Biochemist: A lone phenylalanine on a strand sits beside the mostly helical site on our target, a RelE/ParE family toxin from a Flavobacterium type II toxin-antitoxin system. The binder is an antibody Fv, numbered sequentially along each chain.

Target sequence: MRKLEFSERSLKEIRNTVDYLKVKWSERISDNFLKELKRNIDLIQINPELFPISEFEGLRKCVVSKQTSVFFIIKNNIVYIVSVFDTRQNPNKIKELKL

Starting Fv: VH: EVQLVESGGGLVQPGGSLRLSCAASGFTFSDYKMNWVRQAPGKGLEWVGEIDNEDGEITTHYAESVKGRFTISRDDSKNSLYLQMNSLKTEDTAVYYCARGSSYGYDGGGIEWGLDPWGQGTTVTVSS VL: DIVMTQTPLSLSVTPGQPASISCKSSQSLSILSSLFYFNWVLQKPGQSPQRLIYETSRRASGVPDRFSGSGSGTDFTLKISRVEAEDVGVYYCMQDVDGITFGQGTKLEIK

Backbone model:
């Protein structure tokens, strides 16, 4: 099983999404987002090659839900989470996606 | 002003029973998970359990040390939280706090997270 | 159950000096659990506990910026950059991943 690492961008995106969901909806909605995200990141860590290459060069994509996608790369023994994109936060940030 | 006020503490013999109450005000009580936490004399904090109301479904979760002996309930129409303690033991001697947990609703009252606020506590002494 | 172990259990600090409290979990918290479900609570003398740090590093309302929290996995730290007289009390770490558990507490005193 590969080592799991998160970019600074992905951690900020996760925090921003959690904050948005807490303010707009509830803590319970944000907790469900975190549970679904963790479940899918665990799947990526176990078998990252099952996830297709995305339209963004060199990045694989895991669709978590209608709102949430995880973008990552495989580097040797590391699964590197580049971005966690959620449409409920700023959608224009996906255009700046890079390693 | 958000407030939690515990009551019902007292002296009870081992094997006895006691019912604690927590009166809540200043927030939409039904939107929140509620907790009981206790503190034995000179000791640290110990979580007792939680109760939640998710869309009319009441769920509870207890620490192993009290499971089967303690029952948490709530009456959202009275903004009240309860702790029924049965088969009390000397190690149950503590100050009992109620504490507000996570929010279900979007009223904004629980934007900052963790247990907040806490009540002032009510003392339970289990002694022969 | 996840056991939280604090060190030191007692700390005596000259005003103006830094303080650091360690909290170790018996099970490694996932990166997400480390970020969102780890907290610090302060109980000042004669008072009920109060929220100090939530989500590992976020200060509760009214908490001065000399308090900072960090950590992940098994190792979490609370730091006070310059201890003041009002900081006296017992500091508890707390996790809320699956049921709540507290550390044993660290008593902070002024020399």
């Amino acid at each position: 099983m590969r080592k799991l690492e998160f970019s600074e961008r992905s951690l900020k995106e996760i925090r921003n999404t959690v904050d948005y969901l807490k303010v707009k909806w509830s803590e319970r909605i944000s907790d469900n987002f975190l549970k679904e995200l963790k479940r899918n990141i665990d799947l990526i860590q176990i078998n990252p090659e099952l996830f297709p290459i995305s339209e963004f060069e060199g990045l694989r994509k895991c669709v978590v839900s209608k709102q949430t996608s995880v973008f990552f790369i495989i580097k040797n023994n590391i699964v590197y989470i580049v971005s966690v994109f959620d449409t409920r936060q700023n959608p224009n940030k996906i255009k700046e996606l890079k390693l | 002003e958000v407030q939690l006020v515990e009551s019902g503490g007292g002296l009870v013999q081992p094997g006895g029973s006691l019912r604690l109450s927590c009166a809540a005000s200043g927030f939409t009580f039904s939107d929140y998970k509620m907790n009981w936490v206790r503190q034995a004399p000179g000791k640290g904090l110990e979580w007792v359990g939680e109760i939640d109301n998710e869309d009319g479904e009441i769920t509870t979760h207890y620490a192993e040390s009290v499971k089967g002996r303690f029952t948490i309930s709530r009456d959202d129409s009275k903004n009240s939280l309860y702790l029924q303690m049965n088969s009390l033991k000397t190690e149950d001697t503590a100050v009992y706090y109620c504490a507000r947990g996570s929010s279900y609703g979007y009223d904004g009252g629980g934007i900052e997270w963790g247990l907040d606020p806490w009540g002032q506590g009510t003392t339970v002494t289990v002694s022969s | 159950d996840i056991v939280m172990t604090q060190t030191p259990l007692s700390l005596s600090v000259t005003p103006g000096q830094p303080a650091s409290i360690s909290c170790k979990s018996s099970q490694s918290l996932s990166i997400l659990s480390s970020l969102f479900y780890f907290n610090w609570v302060l109980q000042k003398p004669g008072q009920s506990p109060q929220r100090l740090i939530y989500e590992t590093s976020r200060r509760a309302s009214g908490v001065p910026d000399r308090f900072s929290g960090s950590g992940s996995g098994t190792d979490f730290t609370l730091k006070i950059s310059r201890v003041e007289a009002e900081d006296v009390g017992v500091y508890y770490c707390m996790q809320d991943v699956d049921g709540i558990t507290f550390g044993q507490g660290t008593k902070l005193e002024i020399k």

How are its variants judged?

Structural biologist: Structures and binding changes alike are computed, not measured, and reflect how a prediction model rates each interface. Every step is compared with the parent, the best design so far.

Biochemist: The first step combines heavy-chain D52E with light-chain I31V and L32I. What happens?

Structural biologist: It gives a predicted loss. In the parent, heavy-chain D52 in CDR-H2 forms a salt bridge with target R28. In CDR-L1, light-chain I31 rests on target F6, and light-chain L32 lies against target I14, L37 and K38. Although each mutation is conservative, the variant cannot be placed reliably, and no single change can take the blame.

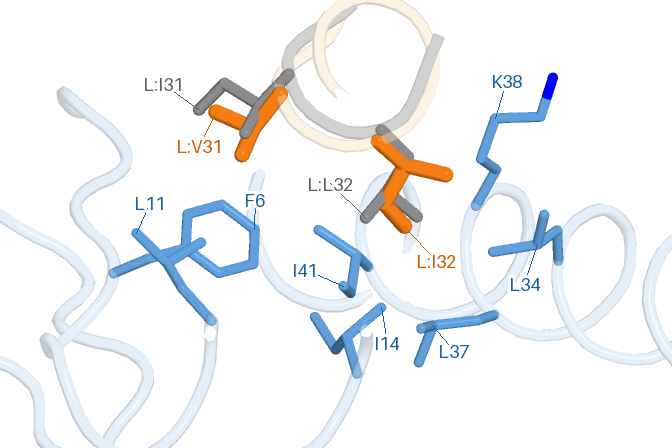
Light-chain L32I and I31V near target F6, I14, L37 and K38, with old side chains gray, new ones orange and target residues blue. Throughout, dashed lines are the polar contacts of just the one model drawn; some don't hold up in repeat predictions, and the text doesn't count them.

Biochemist: What about light-chain Y37L, in CDR-L1?

Structural biologist: It underperforms badly in silico. The tyrosine hydrogen-bonds to target D31 and leans on target D31 and L34. The variant's position is uncertain, but leucine has neither the hydroxyl nor the ring, which probably matters at this partly polar spot.

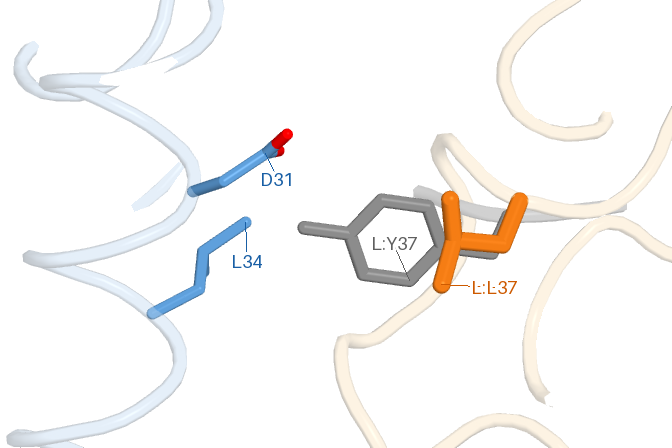
Light-chain Y37L, overlaid on the parent's pose, beside target D31 and L34.

Biochemist: And the charge reversal in CDR-H2, heavy-chain E54K?

Structural biologist: That is expected to reduce affinity sharply. The glutamate lies against target R28. Lysine would bring a positive charge toward that arginine, so repulsion is plausible, though there is no dependable structure to confirm it.

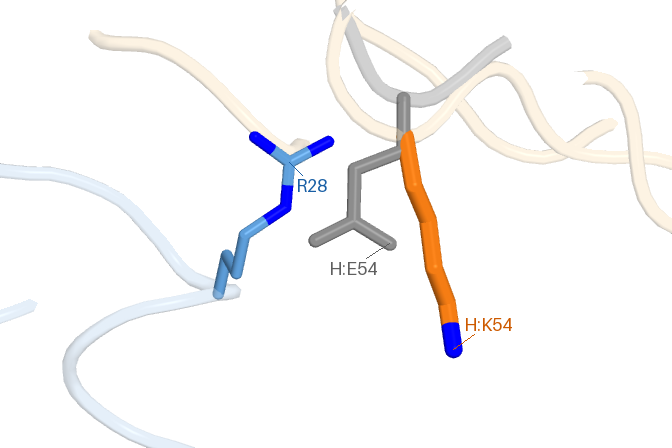
Heavy-chain E54K beside target R28.

Biochemist: How does light-chain L32Y fare?

Structural biologist: It is far inferior by the score. Leucine nestles among target I14, L37 and K38, all on helices. The tyrosine's contacts are unresolved; its long, flat side chain may be the wrong shape there.

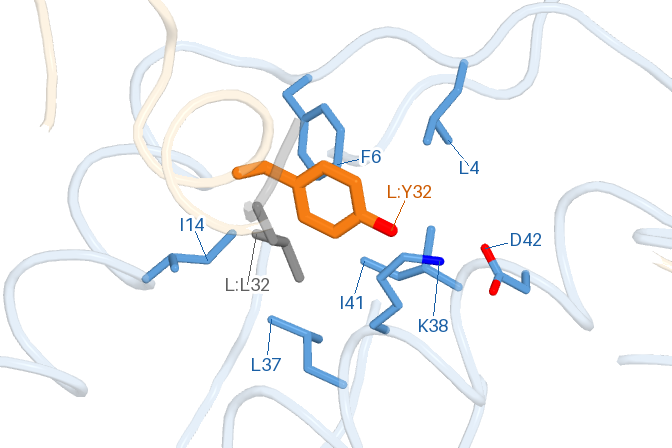
Light-chain L32Y among target I14, L37 and K38.

Biochemist: And its neighbor, with light-chain I31L?

Structural biologist: A large predicted loss follows. Isoleucine meets target F6, whereas the leucine variant finds no convincing placement. The two side chains are isomers, so branching seems to matter beyond hydrophobicity alone.

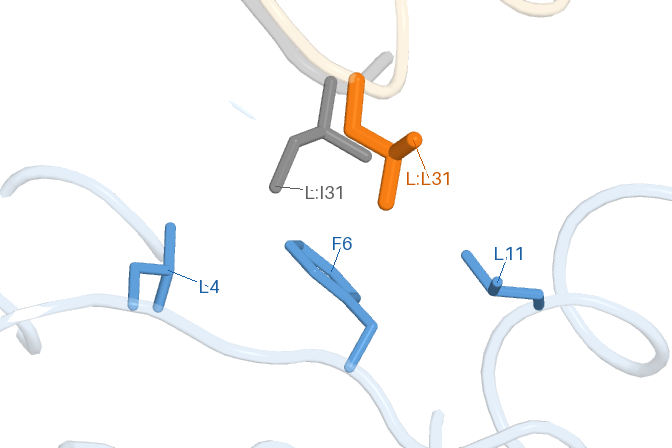
Light-chain I31L with target L4, F6 and L11.

Biochemist: What does light-chain F36L do in the same loop?

Structural biologist: It is expected to reduce affinity greatly. The ring spans target I14, R15, V18 and L34. Leucine presumably covers less of that broad surface, although its own contacts cannot be assigned.

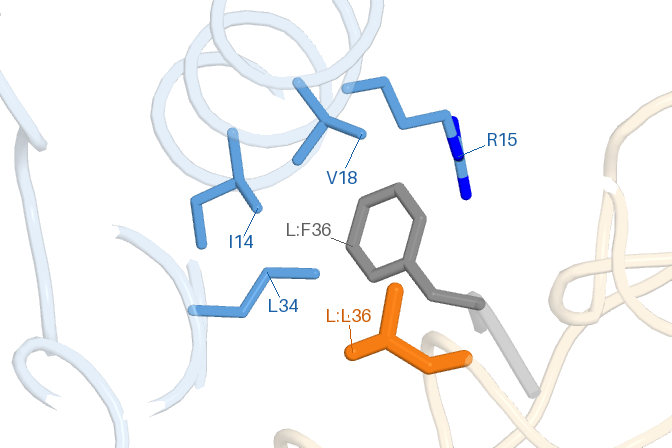
Light-chain F36L with target I14, R15, V18 and L34.

Biochemist: Suppose heavy-chain D31K comes with light-chain L32R and E55R.

Structural biologist: The trio underperforms heavily in silico, with no trustworthy arrangement. Heavy-chain D31, in CDR-H1, has no consistent partner in the parent. Light-chain E55, in CDR-L2, sits near target D19, forms salt bridges with target R15 and K22, and shares a backbone hydrogen bond with R15. Arginine there would face two positive residues, while light-chain L32R puts charge in a largely nonpolar patch. Either could hurt, but their effects aren't separated.

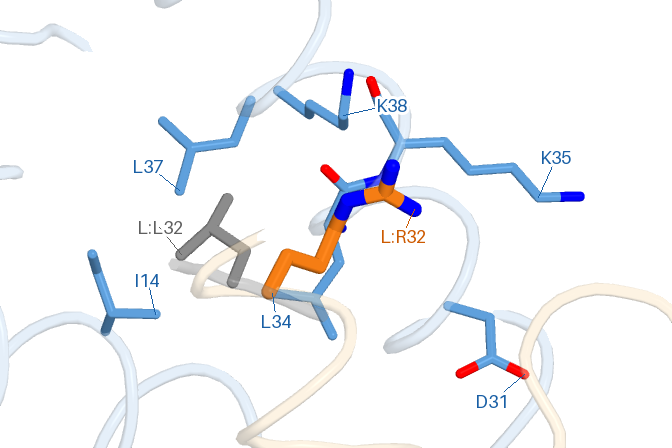
Light-chain L32R, overlaid on the parent's pose, near target I14, L34, L37 and K38.

Biochemist: What about heavy-chain W113S, in CDR-H3?

Structural biologist: That brings a large predicted gain and becomes the parent. Tryptophan presses against target K22 and E27, while serine only grazes them. Elsewhere, heavy-chain Y104 gains a hydrogen bond to target D31, and light-chain R58 comes near the similarly charged target K22. A bulky ring may crowd this charged surface, where a small polar residue lets the loop settle.

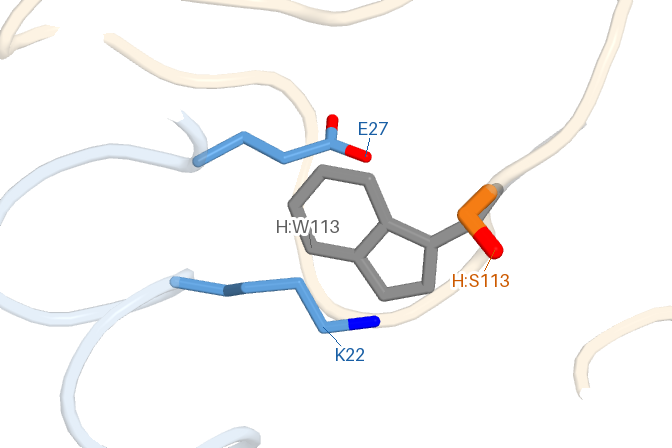
Heavy-chain W113S with target K22 and E27.

Biochemist: On that parent, how does light-chain L32V do?

Structural biologist: By the score it is much inferior. Leucine reaches target I14, L37 and K38; the valine variant has no clear binding mode. Since both a shorter and a larger residue fare poorly, I infer a close fit around leucine.

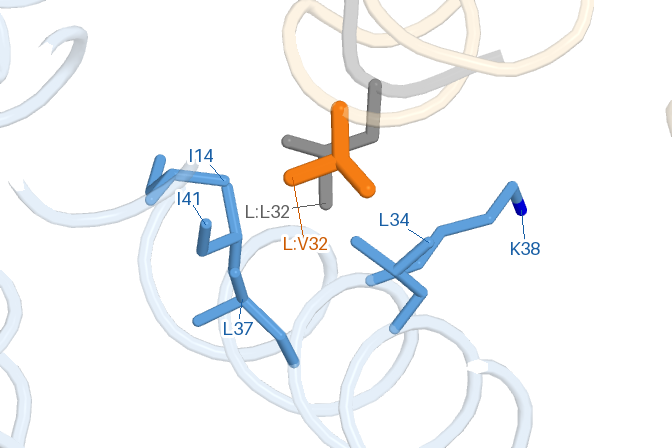
Light-chain L32V among target I14, L34, L37 and K38.

Biochemist: And light-chain I31P?

Structural biologist: The predicted loss is large. Isoleucine's contact with target F6 gives way to an ill-defined complex. Proline could distort the loop, but together with the leucine result, it suggests a need for isoleucine's particular shape.

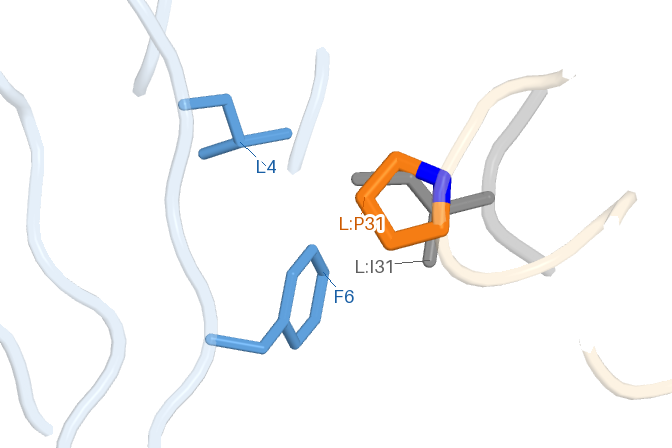
Light-chain I31P near target L4 and F6.

Biochemist: What follows from light-chain D96R, in CDR-L3?

Structural biologist: It outperforms the parent in silico and is carried forward. Aspartate has no lasting target contact, whereas arginine forms a salt bridge with target E27, probably thanks to its reach and complementary charge. Heavy-chain E54 also settles against target R28. In exchange, heavy-chain S103 loses a backbone hydrogen bond to target E27, heavy-chain Y104 loses its bond to target D31, and heavy-chain I111 leaves target V23.

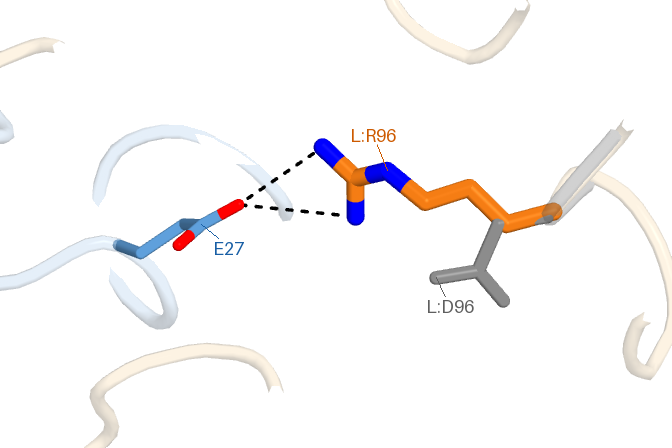
Light-chain D96R beside target E27.

Biochemist: How about heavy-chain G108W and I111W with light-chain R96K?

Structural biologist: Together they are expected to reduce affinity steeply. In the parent's CDR-H3, G108 has no regular partner, while I111 touches target D19 and makes a backbone hydrogen bond to target K22. Two tryptophans might crowd the loop, and lysine might not reproduce arginine's bridge to target E27. With three mutations and an unreliable complex, the cause stays open.

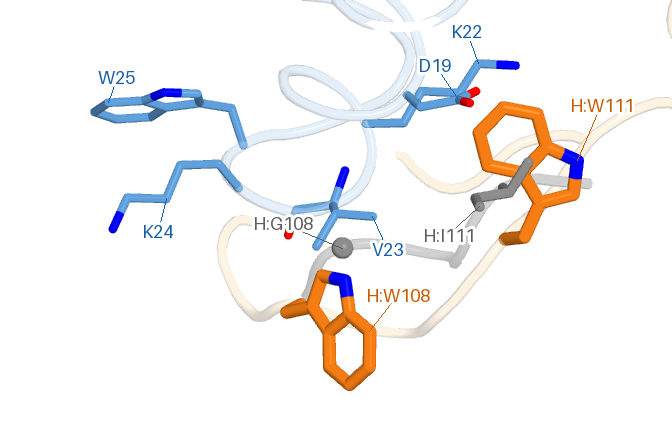
Heavy-chain I111W and G108W near target D19, K22, V23, K24 and W25.

Biochemist: What does light-chain F36L do in the current parent?

Structural biologist: It again underperforms severely in silico. The ring's contacts with target I14, R15, V18 and L34 have no credible counterpart in the variant. The mutations retained elsewhere apparently cannot compensate.

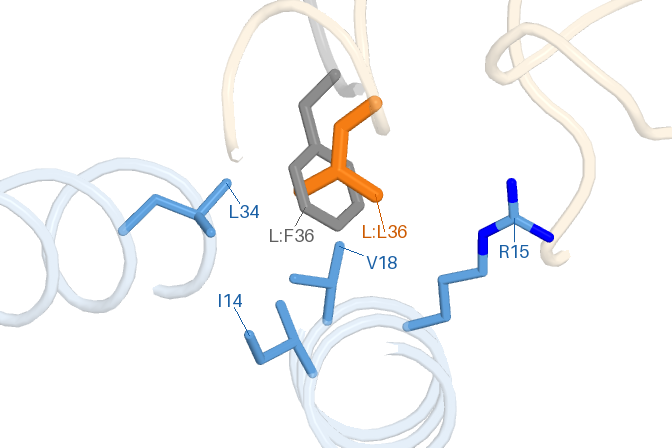
Light-chain F36L amid target I14, R15, V18 and L34.

Biochemist: And heavy-chain N53E and G110E with light-chain S30D?

Structural biologist: That set is superior by the score, and all three enter the parent. Heavy-chain position 53, previously without a stable contact, gains a backbone hydrogen bond to target R28. Heavy-chain E110 only brushes target K22 and V23, much as glycine brushes K22. Light-chain D30 rests against target K38, which serine scarcely reaches.

Elsewhere, heavy-chain D52 picks up a salt bridge with target R28, heavy-chain I111 regains target V23, and light-chain L32 adds target L34. Heavy-chain E54 leaves target R28, and heavy-chain S102 and S103 lose hydrogen bonds with target E27. Each new acid lies near a basic target residue, so charge complementarity may help, but none earns individual credit.

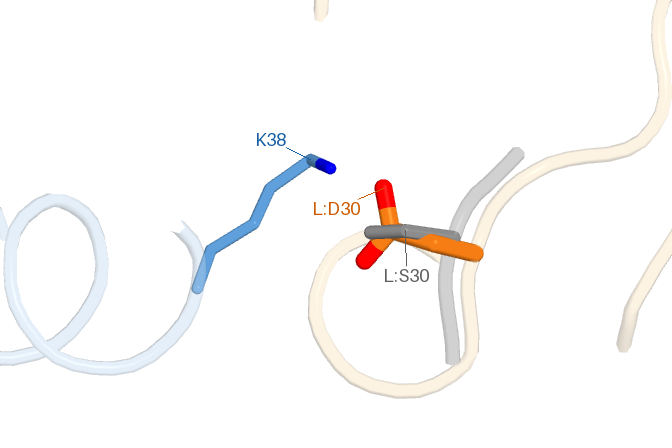
Light-chain S30D beside target K38.

Biochemist: What happens with light-chain Y37N?

Structural biologist: It produces a large predicted loss, so the parent stays. Tyrosine's hydrogen bond to target D31 and its packing against target D31 and L34 disappear, and asparagine makes no persistent contact. Heavy-chain I111 also loses target D19, and light-chain L32 loses target L34. As neither leucine nor asparagine substitutes, the position seems to need reach, ring and hydroxyl together.

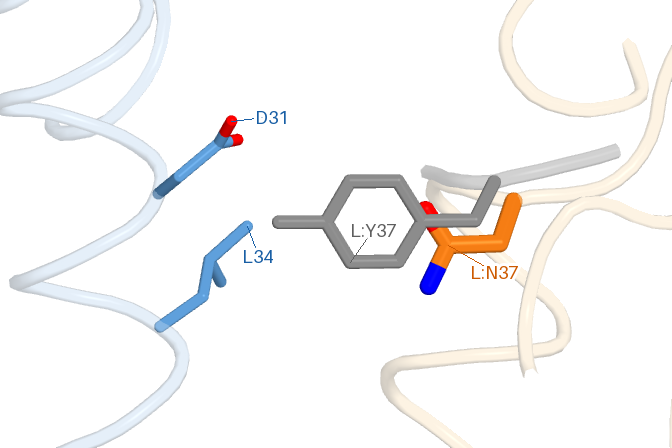
Light-chain Y37N with target D31 and L34.

Biochemist: Which design comes out best overall?

Structural biologist: The one carrying heavy-chain N53E, G110E and W113S with light-chain S30D and D96R. It far outperforms the start in silico, and its interface is confidently predicted.

Its sequence: VH: EVQLVESGGGLVQPGGSLRLSCAASGFTFSDYKMNWVRQAPGKGLEWVGEIDEEDGEITTHYAESVKGRFTISRDDSKNSLYLQMNSLKTEDTAVYYCARGSSYGYDGGEIESGLDPWGQGTTVTVSS VL: DIVMTQTPLSLSVTPGQPASISCKSSQSLDILSSLFYFNWVLQKPGQSPQRLIYETSRRASGVPDRFSGSGSGTDFTLKISRVEAEDVGVYYCMQRVDGITFGQGTKLEIK

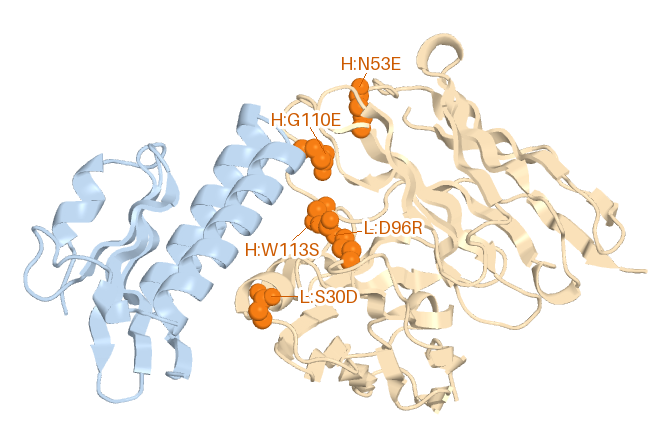
The whole final complex, with the target pale blue, the binder pale orange and side chains that differ from the start as orange spheres.

Biochemist: So what does this target want from a binder?

Structural biologist: The predictions favor a closely fitted light-chain CDR-L1: isoleucine at 31 against target F6, leucine at 32 and phenylalanine at 36 on the helical patch around target I14 and L34, and tyrosine at 37 reaching target D31.

Around that core they favor complementary charges: acidic heavy-chain residues at 52 to 54 near target R28, light-chain E55 by target R15 and K22, light-chain R96 opposite target E27, and possibly light-chain D30 beside target K38. Small, polar serine is preferred at heavy-chain 113.

They argue against tryptophan at that position, lysine at heavy-chain 54, and reshaping the CDR-L1 core, even with mutations that look conservative.